Shaping a nanobody against a bacterial DUF1905 protein

A phenylalanine on a strand of this bacterial DUF1905 domain-containing protein lies where two loops of a nanobody meet, in a site rich in aromatic side chains.

The target sequence: MDEYERKIKAKVWLYPGPSPWYFITIPEKNSLEIKKKFGAFHRGWGSIPVRIRLGLTNWDTSIFWEKKGTYILPIKKSVRASEKITSGDTVSFTMTIQNIV

The starting nanobody: EVQLVESGGGVVQPGGSLRLSCVASRITISLFFSAWYRQTPGNQRDWLATIIGDIGTNYADSVKGRFTVSRDNAKNTVYLQMNSLRPEDTALYYCRDYSYDYWGQGTLVTVSS

Folding the sequences together gives this model.
Amino acid sequence: MDEYERKIKAKVWLYPGPSPWYFITIPEKNSLEIKKKFGAFHRGWGSIPVRIRLGLTNWDTSIFWEKKGTYILPIKKSVRASEKITSGDTVSFTMTIQNIV
Amino acid sequence: EVQLVESGGGVVQPGGSLRLSCVASRITISLFFSAWYRQTPGNQRDWLATIIGDIGTNYADSVKGRFTVSRDNAKNTVYLQMNSLRPEDTALYYCRDYSYDYWGQGTLVTVSS
């Protein structure tokens, strides 16, 4: 079982609209690295399961490919509250990806 | 060219239920960040519900408690379960994918006795 882990520093942004949601764009270098390493293991739906460690919080989620050619990471409300994250903040986190079997 | 396809619309009596489905035409359209809207003639599309994968959902007040959005990862399909339907729920229902900003063609729901 191969494991891929990277420390990432990126800015939080808000998708506006009737149901706004908070995201981090995985930097282009990291996105291309991830696509190169795991792109062949996408079994169809353009998303990759990840574990995120940010501050004192660990959680499982997915990153997914979007039309600009990067992965984006949604940040659930409970994490934003406990880590005091809002749009415009720069955050540092560890992202772990395991091979898909 | 059609990127998203809704289905499951039809005619139902008040108090009834329907489940709508949305599938993507391409494998790269994950529907991970998607929503349901509806439209009556002469009006803008009204937002109903949003889903982000298995992380969260949000609903418009008009449908909270009656409608449930969900996603089947294995089938890459997003659903809208509509319960306790009312005549005012009669509309053309659209699926939207936020990652690529695609809309489907709509599926008609008619609630009448």
């Amino acid at each position: 079982m191969d494991e891929y882990e990277r420390k990432i520093k990126a800015k939080v942004w808000l998708y506006p609209g009737p149901s706004p949601w908070y995201f981090i764009t995985i930097p282009e270098k990291n996105s291309l690295e991830i696509k190169k390493k795991f792109g062949a293991f996408h079994r169809g739906w353009g998303s990759i399961p990840v574990r995120i460690r940010l501050g004192l919080t660990n959680w499982d989620t997915s990153i997914f490919w979007e039309k600009k050619g990067t992965y984006i990471l949604p940040i659930k409300k409970s994490v934003r509250a406990s880590e005091k994250i809002t749009s415009g903040d720069t955050v540092s986190f560890t992202m772990t990806i395991q091979n898909i079997v | 060219e059609v990127q998203l396809v809704e289905s499951g619309g039809g005619v139902v009596q008040p108090g009834g239920s329907l489940r709508l489905s949305c599938v993507a035409s391409r494998i790269t359209i994950s529907l991970f960040f998607s929503a349901w809207y509806r439209q009556t003639p002469g009006n803008q599309r009204d937002w109903l519900a949003t889903i982000i994968g298995d992380i969260g959902t949000n609903y418009a007040d008009s449908v909270k408690g009656r409608f449930t959005v969900s996603r089947d990862n294995a089938k890459n399909t997003v659903y809208l379960q509509m319960n306790s339907l009312r005549p005012e729920d009669t509309a053309l229902y659209y699926c939207r994918d936020y990652s690529y900003d695609y809309w489907g063609q709509g599926t008609l729901v008619t609630v009448s006795s």

Numbering runs sequentially along each chain, without an antibody scheme. All structures and outcomes here are computed, and none has been measured.

That phenylalanine is the target's F64, which the binder reaches with CDR1 and CDR3. CDR2 lies against target S19, W21 and P74. Each candidate carries one or more binder substitutions and is compared with the working design, the best so far.

What does F32L do in CDR1? Prediction: it scores below the starting design. The phenylalanine touches target S62 and F64, while leucine touches S47 and F64, and CDR3 loses contacts with target F64 and K67. Leucine's branched shape may seat less well here.

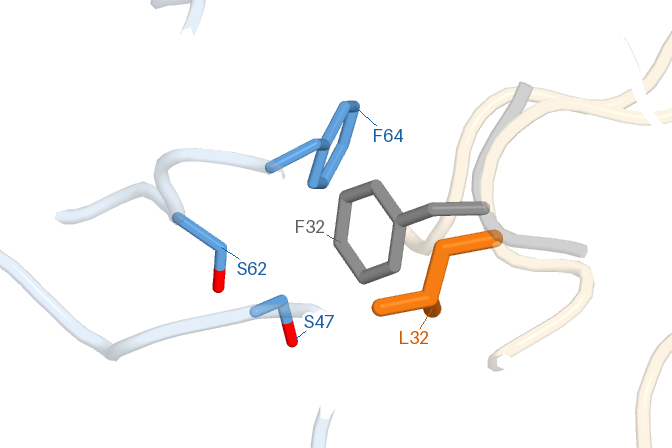
F32L near target S47, S62 and F64, with the old side chain gray, the new one orange and target residues blue. Dashes in these pictures mark polar contacts in a single prediction; the discussion ignores those that don't recur across predictions.

How does I55R fare in CDR2? Prediction: it binds far worse. Isoleucine rests against target P74, but the arginine variant cannot be placed with confidence. A long, positive side chain plausibly suits neither the nonpolar proline nor nearby target K76.

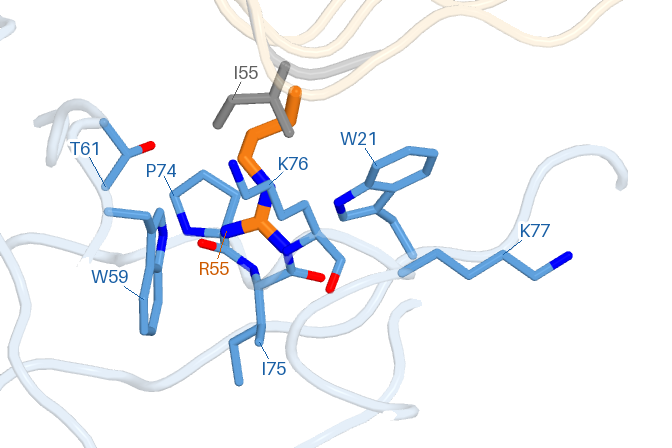
I55R laid onto the earlier design's pose, near target W21, P74 and K76.

What happens with F33W in CDR1? Prediction: it stabilizes the complex. Tryptophan keeps the phenylalanine's contacts with target Y15, F23 and F64 and also reaches I72. The larger ring probably fills this hydrophobic patch more completely. W33 joins the working design.

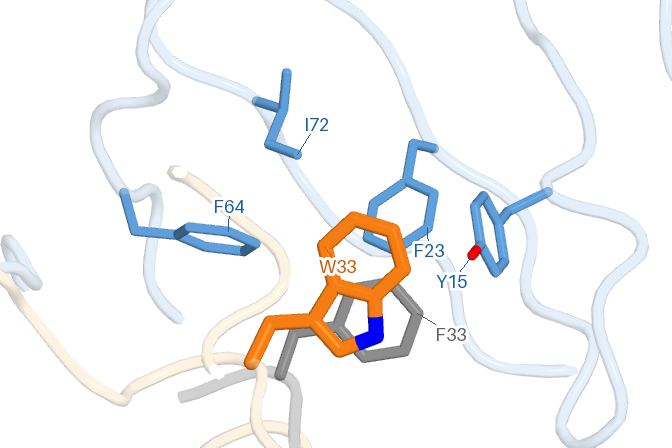
F33W among target Y15, F23, F64 and I72.

And S99Y, in CDR3? Prediction: it strongly destabilizes the complex. Serine sits against target F64 and E66, and its backbone hydrogen-bonds to that of target K67. Tyrosine adds contact with target W65 but loses that bond, and the binder's contacts with the target's G44 to G46 loop thin out. The ring seems too bulky for such a close approach.

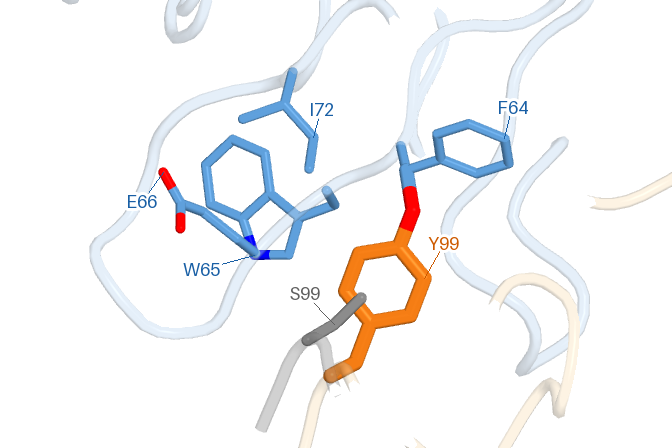
S99Y beside target F64, W65 and E66.

What comes of pairing I52K with I55W in CDR2? Prediction: the pair scores far below the working design. Both isoleucines lie against target W21 and P74, and the variant has no reliable modelled placement. Charge or bulk could each spoil this nonpolar contact, and their effects cannot be separated.

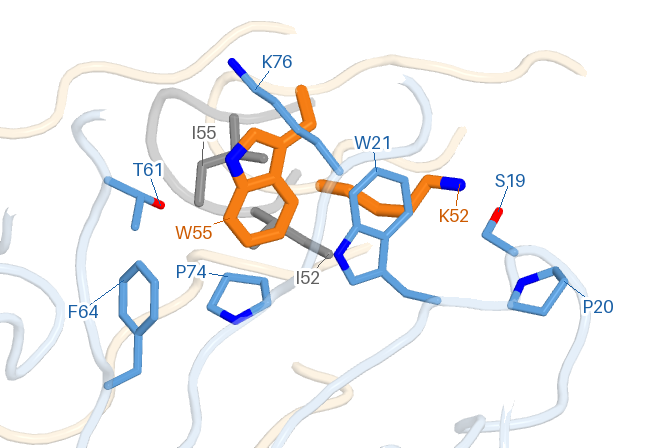
I52K and I55W near target W21, P74 and K76.

How does I27N play out in CDR1? Prediction: it is harmless, scoring about level. Isoleucine touches target R43 and G44, with backbone hydrogen bonds to G44 and W45, and asparagine keeps only the G44 contact. Binder S30 loses target G46, while binder I52 gains target F23. The losses may be minor or offset, and I27 stays.

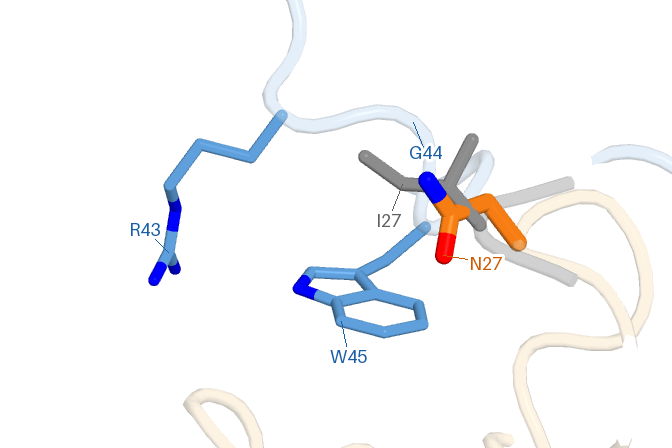
I27N beside target R43, G44 and W45.

What about S99H? Prediction: it binds much worse. Histidine hydrogen-bonds to the backbone of target W65 and touches E66 and K67, but gives up serine's F64 contact and backbone bond to K67. CDR1 also loses contacts. As with tyrosine, a ring apparently keeps the backbones from pairing.

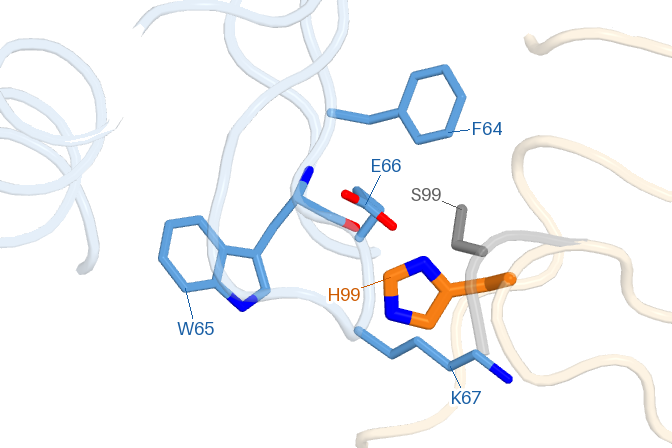
S99H near target F64, W65, E66 and K67.

What is the effect of S30R in CDR1? Prediction: it is harmful. Serine nestles against target W45 and G46, whereas arginine touches only W45, and binder I27 and N76 lose contacts with the same loop. A glycine lets a partner come very close, which likely favors a short side chain opposite it.

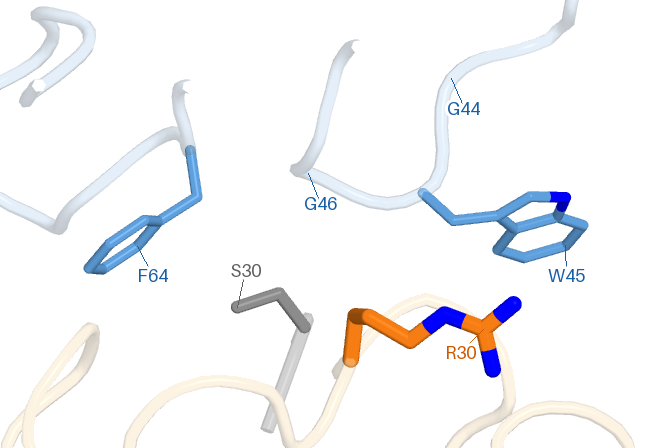
S30R against target G44, W45 and G46.

Where does W33I lead? Prediction: it scores below the working design. The binder adopts a different pose, in which isoleucine touches target W21, F23 and F64 but misses tryptophan's partners Y15 and I72. A hydrophobic side chain alone seems insufficient without the reach of a broad ring.

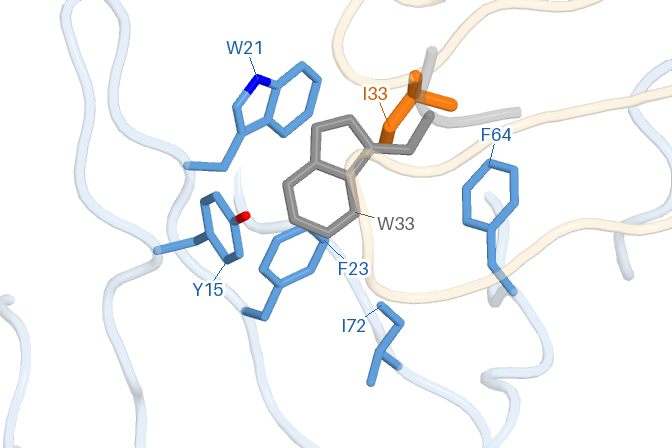
W33I among target Y15, W21, F23, F64 and I72.

How do S30E in CDR1 and T50R in CDR2 do together? Prediction: they destabilize the complex severely. The serine lies against target W45 and G46, and the threonine against target S19, but the variant's position is too uncertain to read contacts from. Both substitutions put a long, charged side chain in place of a small one, and either could be responsible.

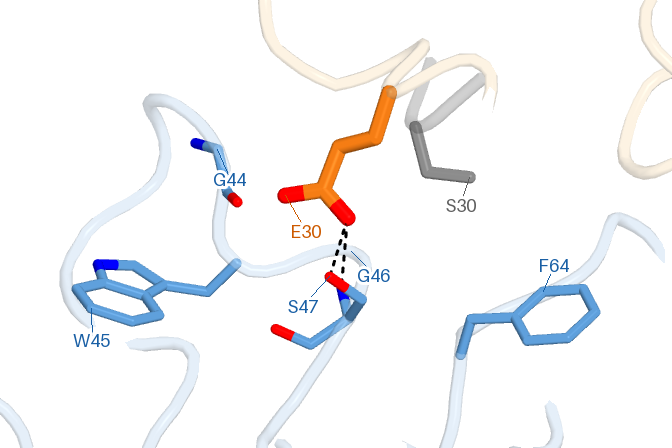
S30E near target W45, G46 and S47.

What does T50Y do by itself? Prediction: it binds far worse. Tyrosine keeps threonine's contact with target S19 and adds W21, so the contacts do not explain the drop. Crowding against the target's S19 loop is one possibility.

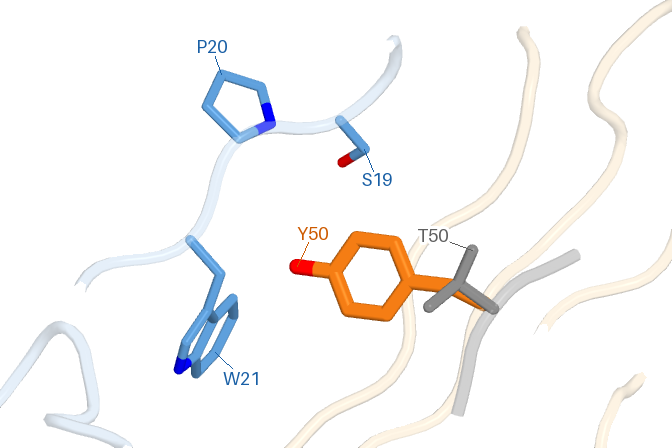
T50Y beside target S19, P20 and W21.

And Y100I, in CDR3? Prediction: it is harmful. Isoleucine touches target K67 as tyrosine does, but the pose shifts. Binder F32 trades target S62 for W45 and I72, and binder I27 and S30 lose contacts with the target's glycine-rich loop. A flat ring along the lysine's hydrocarbon stem may help hold the binder's orientation.

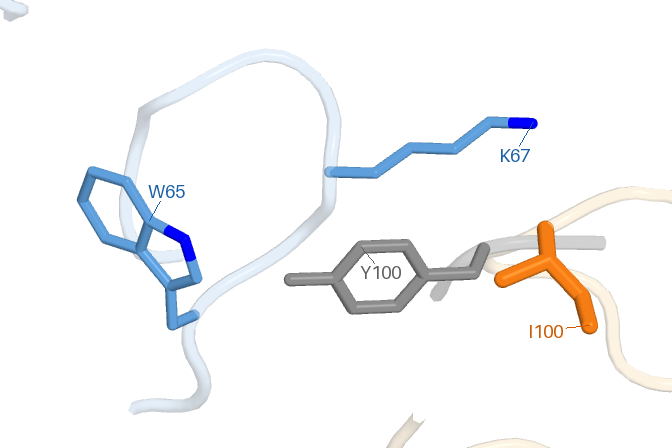
Y100I near target W65 and K67.

What happens with S99A? Prediction: it binds better. Alanine preserves the contacts with target F64 and E66 and the backbone bond to K67, while binder I27 gains target W45 and binder I55 gains target K76. Removing the hydroxyl probably spares the cost of burying a polar group without adding bulk. A99 is carried forward with W33.

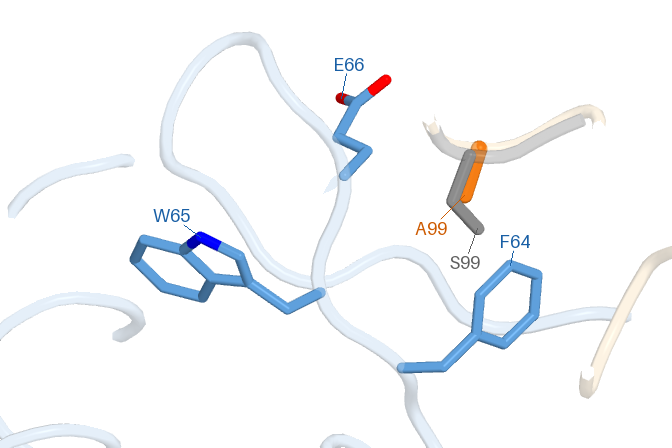
S99A beside target F64, W65 and E66.

How does T28D fare in CDR1? Prediction: it scores about the same. Threonine only grazes target G46 and W65, and aspartate brushes these and W45, while binder I55 loses target K76. Such a loosely engaged position can apparently accept a charge. The working design keeps T28.

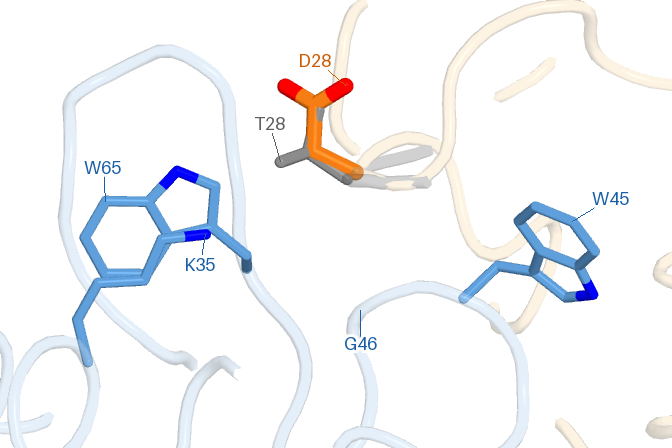
T28D near target K35, W45, G46 and W65.

What about I52F in CDR2? Prediction: it is very harmful. Isoleucine spans target W21 and P74, whereas phenylalanine touches W21 and F23 and leaves the proline. Neighboring binder I55 also loses target K76. Even among aromatic partners, a ring here may be the wrong shape and displace CDR2.

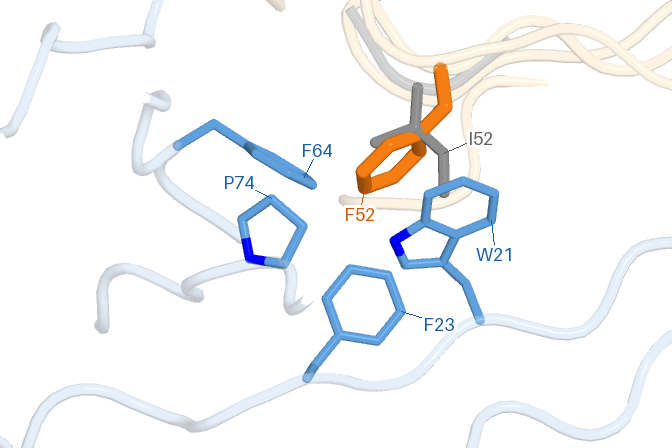
I52F among target W21, F23, F64 and P74.

What follows from F32P in CDR1 with N58S in CDR2? Prediction: the candidate scores far below the working design. Proline keeps target F64 but loses S62, and binder A99 loses F64. Serine hydrogen-bonds to target S19, which the asparagine here only skims. Proline's rigid backbone could distort CDR1, though neither substitution is tested alone.

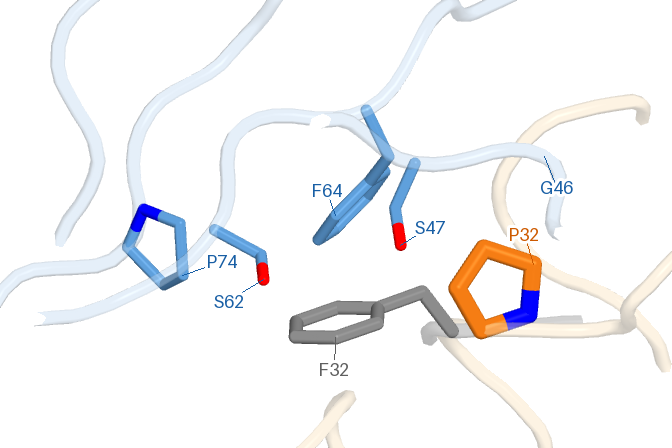
F32P near target S47, S62 and F64.

How does Y100S turn out? Prediction: it destabilizes the complex. Tyrosine lies against target E66 and K67, while serine scarcely reaches K67. Binder D101 picks up contact with that lysine, apparently without compensating. Together with the isoleucine result, this suggests that the ring's broad surface matters.

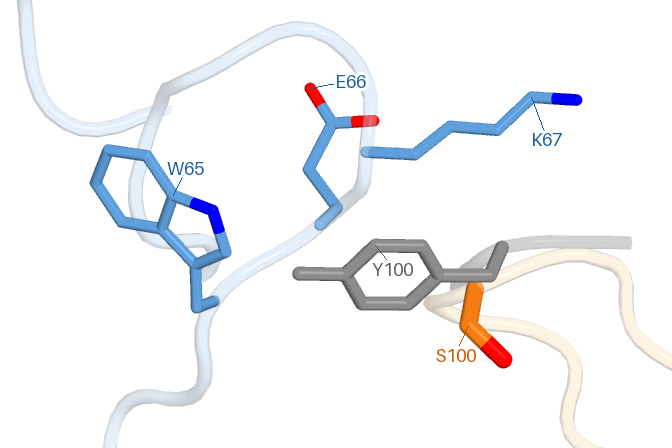
Y100S beside target W65, E66 and K67.

What do F32M in CDR1 and I55V in CDR2 do together? Prediction: the pair is helpful. Methionine keeps target F64 and lets go of S62, valine retains isoleucine's contacts with target W21, P74 and K76, and binder D54 gains a hydrogen bond to target T61. A flexible methionine and a smaller valine may let the loops settle closer, but neither can be credited alone. Both enter the working design.

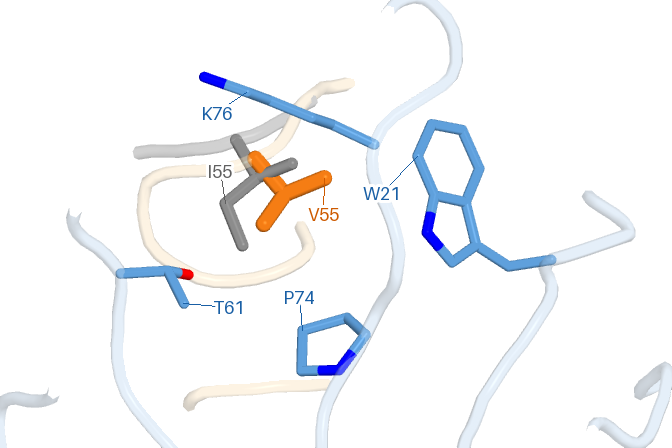
I55V near target W21, T61, P74 and K76.

And S30T, in CDR1? Prediction: it is neutral. Threonine keeps serine's contact with target G46 and adds S47. There seems to be room for a methyl group but little to gain from it, so S30 remains.

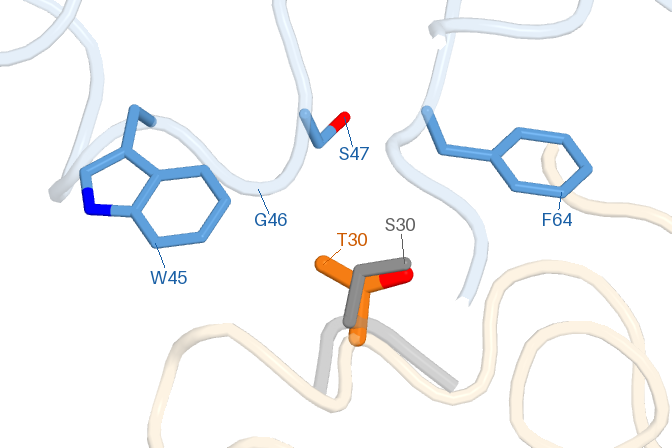
S30T beside target W45, G46, S47 and F64.

The best design overall carries F32M, F33W, I55V and S99A. It is predicted to bind far better than the starting nanobody, with a confidently modelled interface.

Its sequence: EVQLVESGGGVVQPGGSLRLSCVASRITISLMWSAWYRQTPGNQRDWLATIIGDVGTNYADSVKGRFTVSRDNAKNTVYLQMNSLRPEDTALYYCRDYAYDYWGQGTLVTVSS

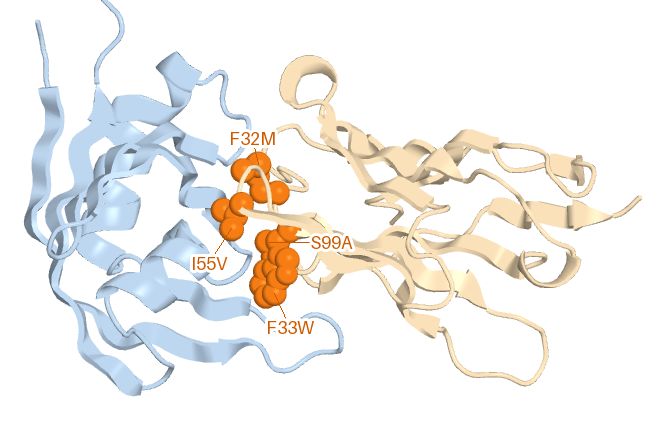
The whole final complex, with the target pale blue, the binder pale orange and side chains that differ from the start as orange spheres.

What does this target want from a binder? The predictions favor a large aromatic at binder position 33, where tryptophan ends up against target W13, Y15, F23, F64 and I72. They favor a tiny nonpolar residue at binder 99, close enough for its backbone to pair with target K67, and tyrosine at binder 100 along that lysine. Against target W21 and P74, they favor compact aliphatic side chains at binder 52 and 55. Methionine at binder 32 suits target F64, at least in combination with V55.

At binder 30 and 50, the predictions favor small residues such as serine at 30 and threonine at 50, while 27 and 28 each tolerate the polar replacement tried. They argue against rings at binder 50, 52 and 99, arginine at 30 or 55, leucine at 32, and smaller nonaromatic side chains at 33 or 100.